Side-chain changes in a nanobody against a DUF2283 domain-containing protein

The starting design was a 124-residue nanobody (VHH) that could not be placed with confidence on its target, a DUF2283 domain-containing protein. All structures and binding outcomes here were computed by a prediction model, not measured.

Target sequence: MEIKYAKDIDILNIELEPGNFEYSEELAEGIILDIGHDGEILSIEIFDVSKRLEEEVTQKIAQKYLAPA

Starting nanobody: QVQLVESGGGLVQAGGSLRLSCAASGFTFSYAIMGWYRQAPGKQRELVAAITGDGVTVYGDSVKGRFTISRGNAKNTVYLQMNSLSVEDTAVYYCARLKVGDGGGLFDEDYAYWGQGTQVTVSS

The predicted pose of the binder on its target:
Amino acid sequence: MEIKYAKDIDILNIELEPGNFEYSEELAEGIILDIGHDGEILSIEIFDVSKRLEEEVTQKIAQKYLAPA
Amino acid sequence: QVQLVESGGGLVQAGGSLRLSCAASGFTFSYAIMGWYRQAPGKQRELVAAITGDGVTVYGDSVKGRFTISRGNAKNTVYLQMNSLSVEDTAVYYCARLKVGDGGGLFDEDYAYWGQGTQVTVSS
Repeated sequence: MEIKYAKDIDILNIELEPGNFEYSEELAEGIILDIGHDGEILSIEIFDVSKRLEEEVTQKIAQKYLAPA
Repeated sequence: QVQLVESGGGLVQAGGSLRLSCAASGFTFSYAIMGWYRQAPGKQRELVAAITGDGVTVYGDSVKGRFTISRGNAKNTVYLQMNSLSVEDTAVYYCARLKVGDGGGLFDEDYAYWGQGTQVTVSS
């Protein structure tokens, strides 16, 4: 499982497992599941992270999981 | 169901301009990373430009300064303004909905949704 936070665009990407991508499903506004051919969840994309979480929590996520610019 | 429909392609003289449009449906457009790729005959598909939901832009080196990507969230449409066109810009241009890459590249093209493409031909 790989977790990357792209701070400049405020997107948290959670890679759950490798696989062959088939389609994306919008679970909720700004939360997307990427689905593989075997029905497995490959990744979760969370948009506007700083608007969903307290500033202190977002800063902790950024400190631990910041993606390279 | 995700759909991306390109328009605005055609034949143009070198030095001319074109504006491409991509109408998007089947997803919440305002959050999406949208982009333009192109593929010339015998070449691999390459990134032309991308724009995030918040308006952050990225350009390929060969188009920087000549092309401008923009988005109209009210119309679910992404645009590519192409100026100072040359024969080297002749390609099929594809609209894309993109996923952020994991450090090997900016975007993971294996997770992308692609339009059908629109032909741009620049004559000398």

Residues are numbered sequentially along each chain, not by an antibody scheme. Each round changed the best binder so far, which I call the template.

1. The first change was Y113L in CDR3, where the tyrosine had no contacts that could be reliably assigned. With Y113L built in, the nanobody was predicted to be a looser partner for the target. This variant had no trustworthy pose either, so contacts could not explain the drop. The starting design remained the template.

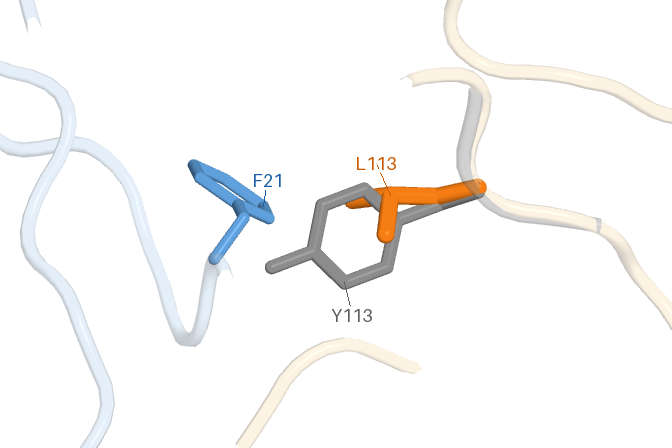
Y113L near target F21, with the old binder laid onto the new pose, the old side chain gray, the new one orange and target residues blue. These views use one predicted model apiece and draw its polar contacts as dashes; only those that persist from model to model count as bonds in the text.

2. T28V/Y113L paired the same leucine with a CDR1 change, again with no dependable contacts for the old residues. Compared with the template, this binder showed a large gain in predicted affinity, and both changes were carried forward. V28 made a backbone hydrogen bond to target S24 and packed against target S24, E25 and I32, while L113 rested on target F21. Only T28V separated this variant from round 1, so valine earned the credit, at least alongside L113. It replaces threonine's hydroxyl with a methyl, which probably suited the nonpolar surface around target I32.

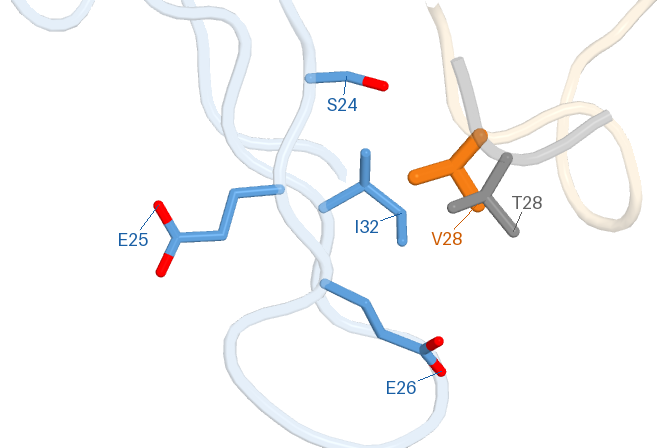
T28V with target S24, E25, E26 and I32, the old binder laid onto the new pose.

3. Y31F/I33W changed two CDR1 residues. Y31 had hydrogen-bonded to the backbone of target G30 and lain against target G30, I32 and F47, while I33 touched target I11. The pair made modelled binding much weaker and was dropped. No reliable pose remained. Losing the tyrosine hydroxyl or crowding in a tryptophan could each have been responsible.

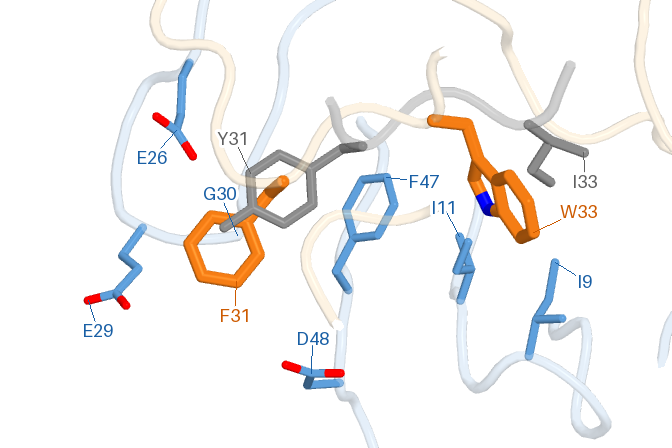
Y31F/I33W with target I9, I11, E26, E29, G30, F47 and D48.

4. V28D/R97H replaced the valine lying on target S24, E25 and I32, and a CDR3 arginine salt-bridged to target D34. The computed outcome was a less stable complex, so the template stayed. The nanobody sat differently, and neither new residue held a consistent contact. Aspartate was plausibly unwelcome beside a glutamate and an isoleucine, and the shorter, mostly neutral histidine a poor partner for target D34, but the effects were not separated.

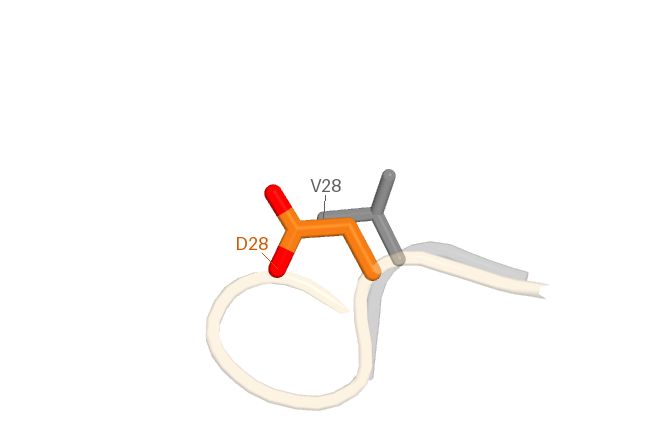
V28D, with the old binder laid onto the new pose and no target residue near enough to draw.

5. Y31N/V100R altered the tyrosine over target G30, I32 and F47, along with a CDR3 valine that contacted target K4, A6 and I11 and made a backbone hydrogen bond to target N13. The target was predicted to find this variant a far looser partner, and it was set aside. Its placement became uncertain. Asparagine probably covered too little surface, while arginine may have been too long and too positive for a site beside target K4.

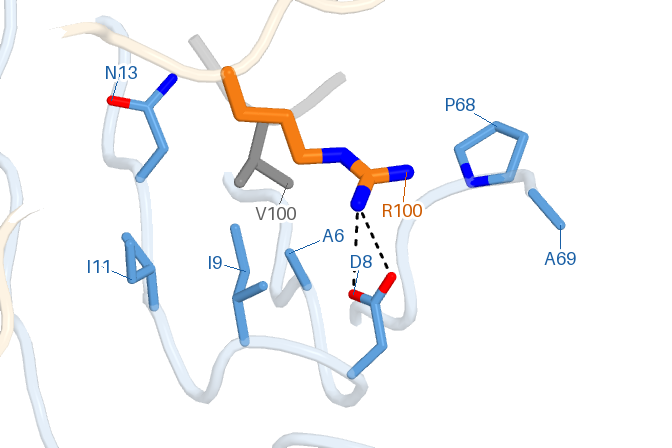
V100R among target A6, D8, I9, I11, N13, P68 and A69.

6. D102S/Y111R changed two CDR3 residues. D102 had touched target K4 while sitting near the like charge of target E2, and Y111 had leaned on target E15 and hydrogen-bonded to the backbone of target E17. Relative to the template, predicted affinity rose, and both changes were kept. S102 still touched target K4 and now hydrogen-bonded to target E2, while R111 formed a salt bridge with target E15. Binder K99 traded its bridge to target E45 for one to E15 and lost its packing on target N13, and binder D108 no longer sat close to target E15. Removing an acid and adding a base likely suited this acidic surface, though neither change was tested alone.

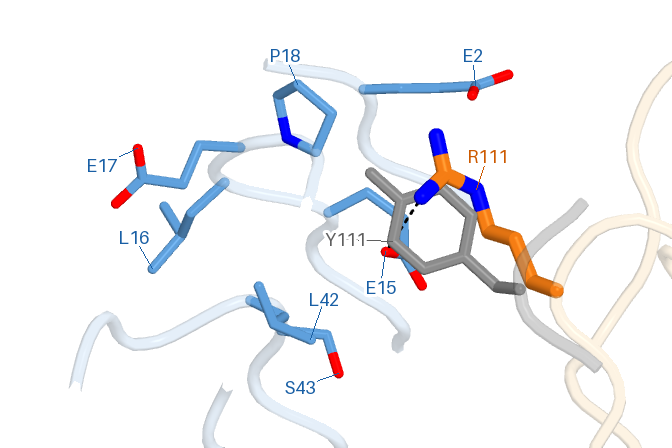
Y111R with target E2, E15, L16, E17, P18, L42 and S43.

7. L106F/L113I replaced two CDR3 leucines, the first without a lasting target contact and the second lying on target F21. Together they made predicted binding much weaker and were discarded. F106 found no steady partner, and I113 still met target F21, but binder F27 lost its contact with that ring. Binder K99 gained a hydrogen bond to target N13 and a salt bridge to target E45. Poorer packing around target F21 may have outweighed those gains.

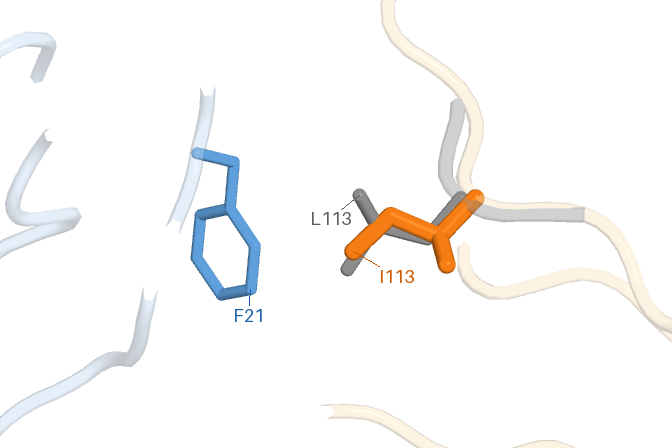
L113I beside target F21.

8. In Y31N/G101R, the tyrosine had covered target E29, G30, I32 and F47 and bonded to the G30 backbone, whereas the CDR3 glycine only grazed target K4, A67 and P68. The result was a strongly destabilized complex in the model, and the template was retained. No pose could be trusted. Both variants containing Y31N had now fared badly, consistent with a need for the ring, although each also carried a new arginine.

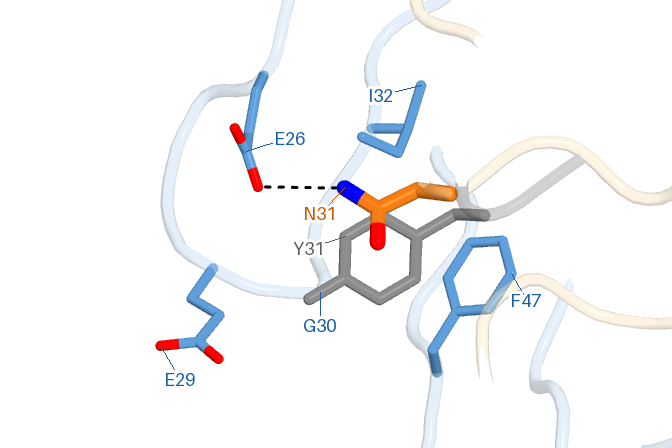
Y31N with target E26, E29, G30, I32 and F47.

9. V100P/G101R changed adjacent residues, the valine against target A6 and I11 and the glycine brushing target K4, A67 and P68. With both installed, the nanobody was expected to be a much looser partner, and neither was kept. It had no well-defined position on the target. Proline restricts the backbone and lacks an amide hydrogen, and replacing glycine removes flexibility, so the loop may have lost the shape it needed.

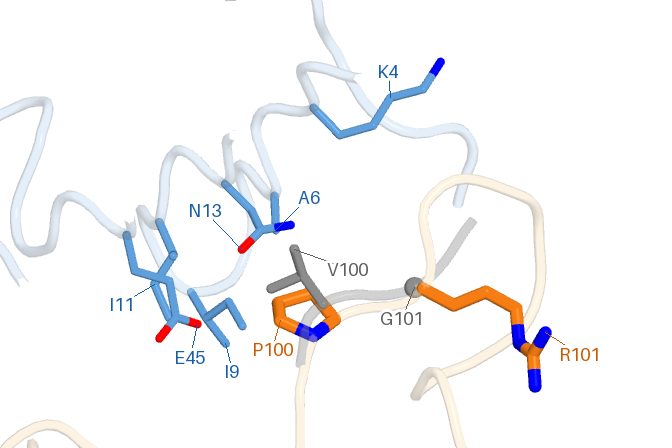
V100P/G101R with target K4, A6, I9, I11, N13 and E45.

10. V28T/V100P restored threonine at the site facing target S24, E25 and I32, and put proline where valine met target A6 and I11. Against the template, the variant showed a large loss of computed affinity and was dropped. It could not be docked with confidence. Rounds 1 and 2 had already favored valine at 28, so this loss could not be pinned on proline alone.

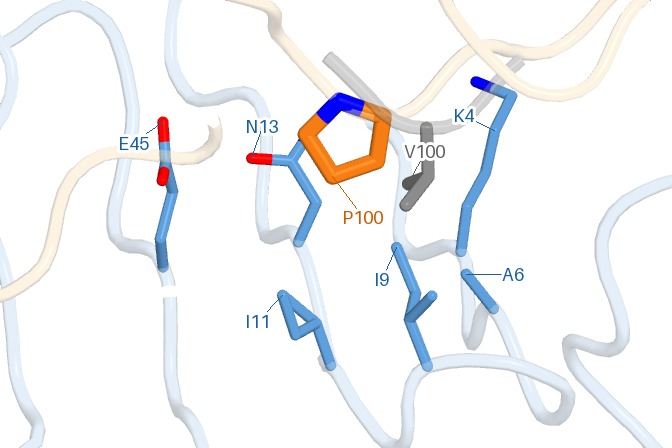
V100P with target K4, A6, I9, I11, N13 and E45.

11. L106G removed a CDR3 side chain that had no consistent contact with the target. This single change made predicted binding much stronger and entered the template. G106 formed a backbone-to-backbone hydrogen bond with target P68. Binder K99 regained its packing on target N13, although binder D108 was again near the like charge of target E15. Glycine's small size and backbone freedom probably let the loop lie against the target's C-terminal tail.

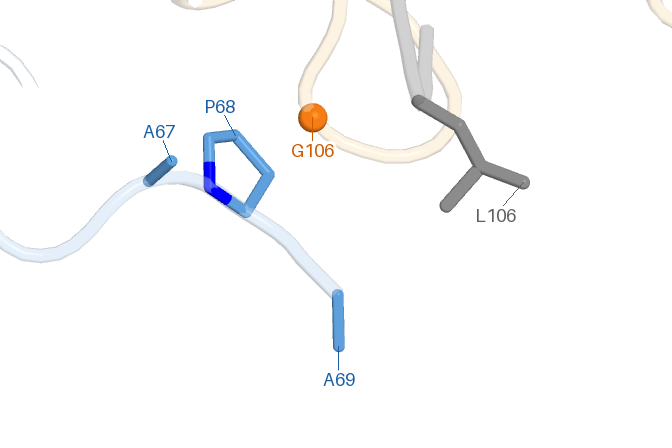
L106G beside target A67, P68 and A69.

12. G106W/L113V replaced the glycine bonded to target P68 and the leucine on target F21. The predicted outcome was a far less stable complex, leaving the template as it was. W106 reached target D8 and I9 but lacked the backbone bond, and V113 stayed on target F21. Binder R97 gained a salt bridge to target E45, while binder Y31 and K99 lost contact with target E26 and N13, respectively. The new contacts apparently did not repay the loss of glycine, the shorter side chain at 113, or both.

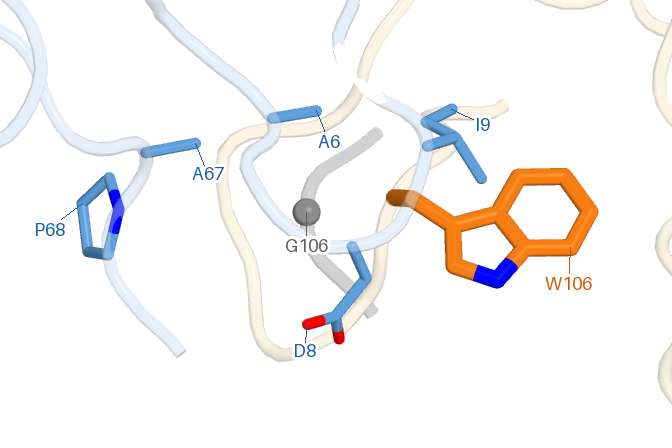
G106W with target A6, D8, I9, A67 and P68.

13. K99H/L113M changed the leucine on target F21 and a well-connected CDR3 lysine. K99 had salt-bridged to target E15 and D34, hydrogen-bonded to target S43 and packed against target N13 and E45. The modelled variant was a much looser partner and was not kept. It had no dependable pose. Histidine probably lacked the reach and charge to serve that acidic cluster, though methionine may also have contributed.

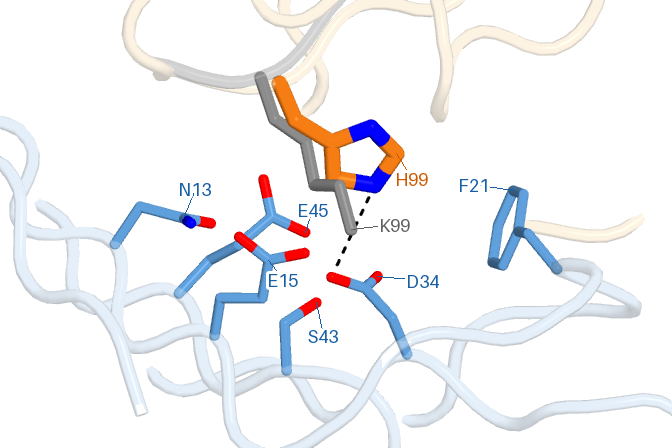
K99H among target N13, E15, F21, D34, S43 and E45.

14. L98F/G105A enlarged two CDR3 residues with only glancing contacts, L98 with target E45 and G105 with target P68 and A69. Compared with the template, predicted affinity fell sharply, and the pair was discarded. Both new residues kept those faint contacts, but in CDR1, F27 came off target F21 and Y31 came off target E26. The local contacts did not explain the loss; added bulk may have shifted how the loops sat.

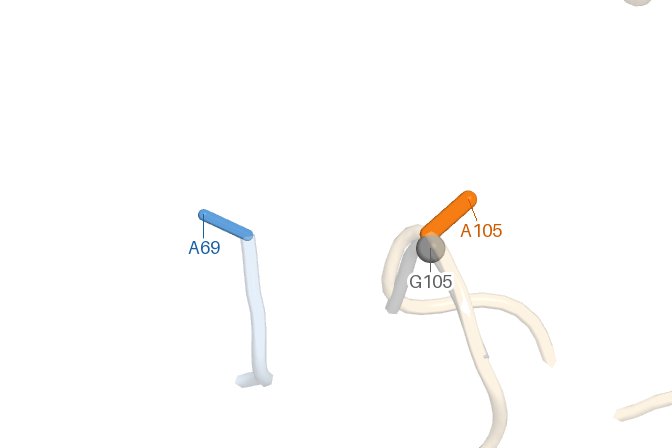
G105A beside target A69.

15. V100I added one carbon to the valine that sat on target K4, A6 and I11 and made a backbone hydrogen bond to target N13. It made computed binding weaker, so valine stayed. I100 touched target K4, Y5, A6, I11 and N13, but the backbone bond was gone, as was the bond from binder S102 to target E2. The site seemed sized for valine, with wider packing coming at the cost of hydrogen bonds.

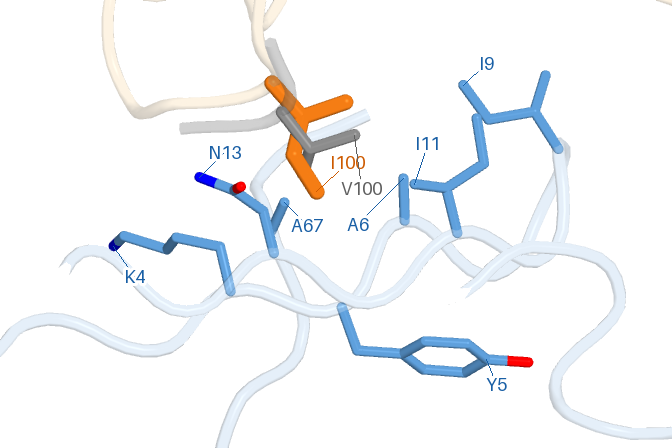
V100I with target K4, Y5, A6, I9, I11, N13 and A67.

16. G105M/G106L put side chains on the glycine skimming target P68 and A69 and on the glycine bonded to target P68. The effect was a large predicted destabilization, and both glycines were retained. M105 and L106 made only light contact with the target's tail. The backbone bond to target P68 disappeared, along with the one from binder V100 to target N13, although binder D108 gained a salt bridge to target K4. This fitted the preference for glycine at 106, leaving methionine's share unknown.

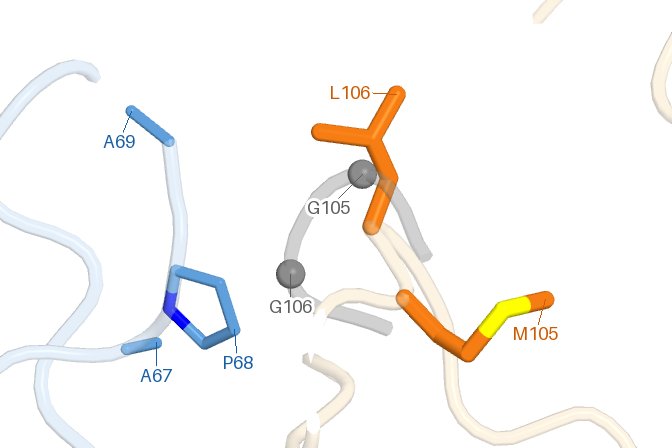
G105M/G106L beside target A67, P68 and A69.

17. G103A/L113F changed a CDR3 glycine that scarcely reached target P68 and the leucine on target F21. The target was predicted to hold this variant far more loosely, and it was dropped. Both positions kept their partners. Binder V2 and G26 gained backbone bonds to target E22 and S24, but binder F27, V28 and Y31 lost packing on target F21, S24 and E26, respectively. The larger ring may have displaced CDR1, or alanine may have constrained CDR3.

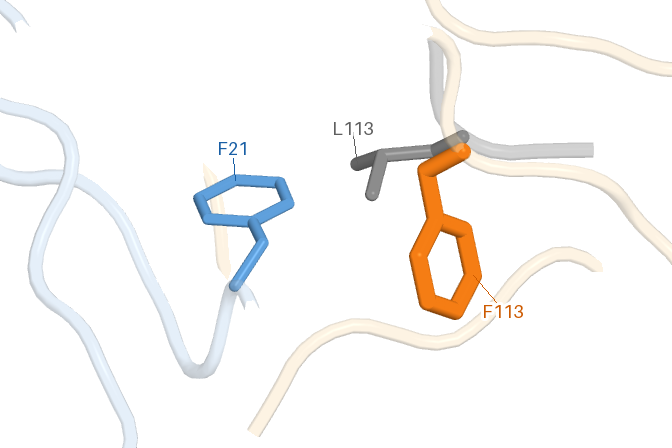
L113F beside target F21.

The best design overall was the round 11 template, carrying T28V/D102S/L106G/Y111R/Y113L. It had a confidently modelled interface and far stronger predicted binding than the start.

Final nanobody: QVQLVESGGGLVQAGGSLRLSCAASGFVFSYAIMGWYRQAPGKQRELVAAITGDGVTVYGDSVKGRFTISRGNAKNTVYLQMNSLSVEDTAVYYCARLKVGSGGGGFDEDRALWGQGTQVTVSS

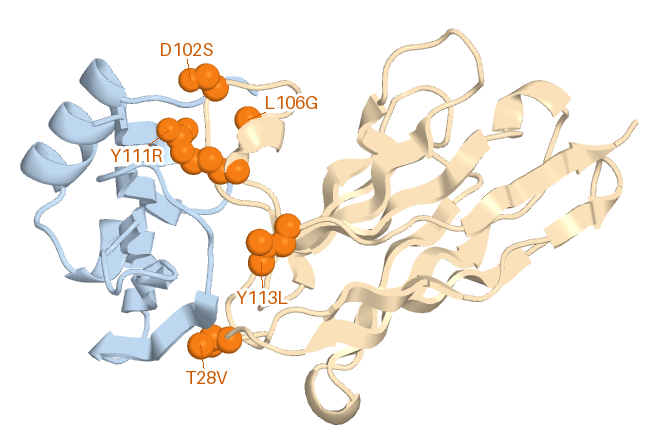
The whole final complex, with the target pale blue, the binder pale orange and side chains that differ from the start as orange spheres.

For this target, the predictions favored closely fitted nonpolar contacts on the strands. The best-supported were valine at binder position 28, against target S24 and E25, and valine at 100, against target K4, A6 and I11, each with a backbone hydrogen bond. Binder Y31 covered target I32 and F47, binder I33 met target I11, and binder V2, F27 and L113 gathered around target F21. Support for these was less direct, since their replacements, where tried, came in pairs, and Y113L alone lowered predicted binding.

The predictions also favored long, positive side chains facing the acidic patch of target E2, E15 and D34. Binder R97, K99 and R111 supplied them, with a neutral serine at 102. Next to the target's tail, the preference was for glycine at binder 106, whose backbone bonded to target P68.

The changes they disfavored were a polar or acidic residue at binder 28, a larger residue or proline at 100, and a bulky side chain at 106. With the caution that paired changes require, they also argued against losing the tyrosine at 31, putting histidine at 97 or 99, or replacing the glycines at 101, 103 and 105.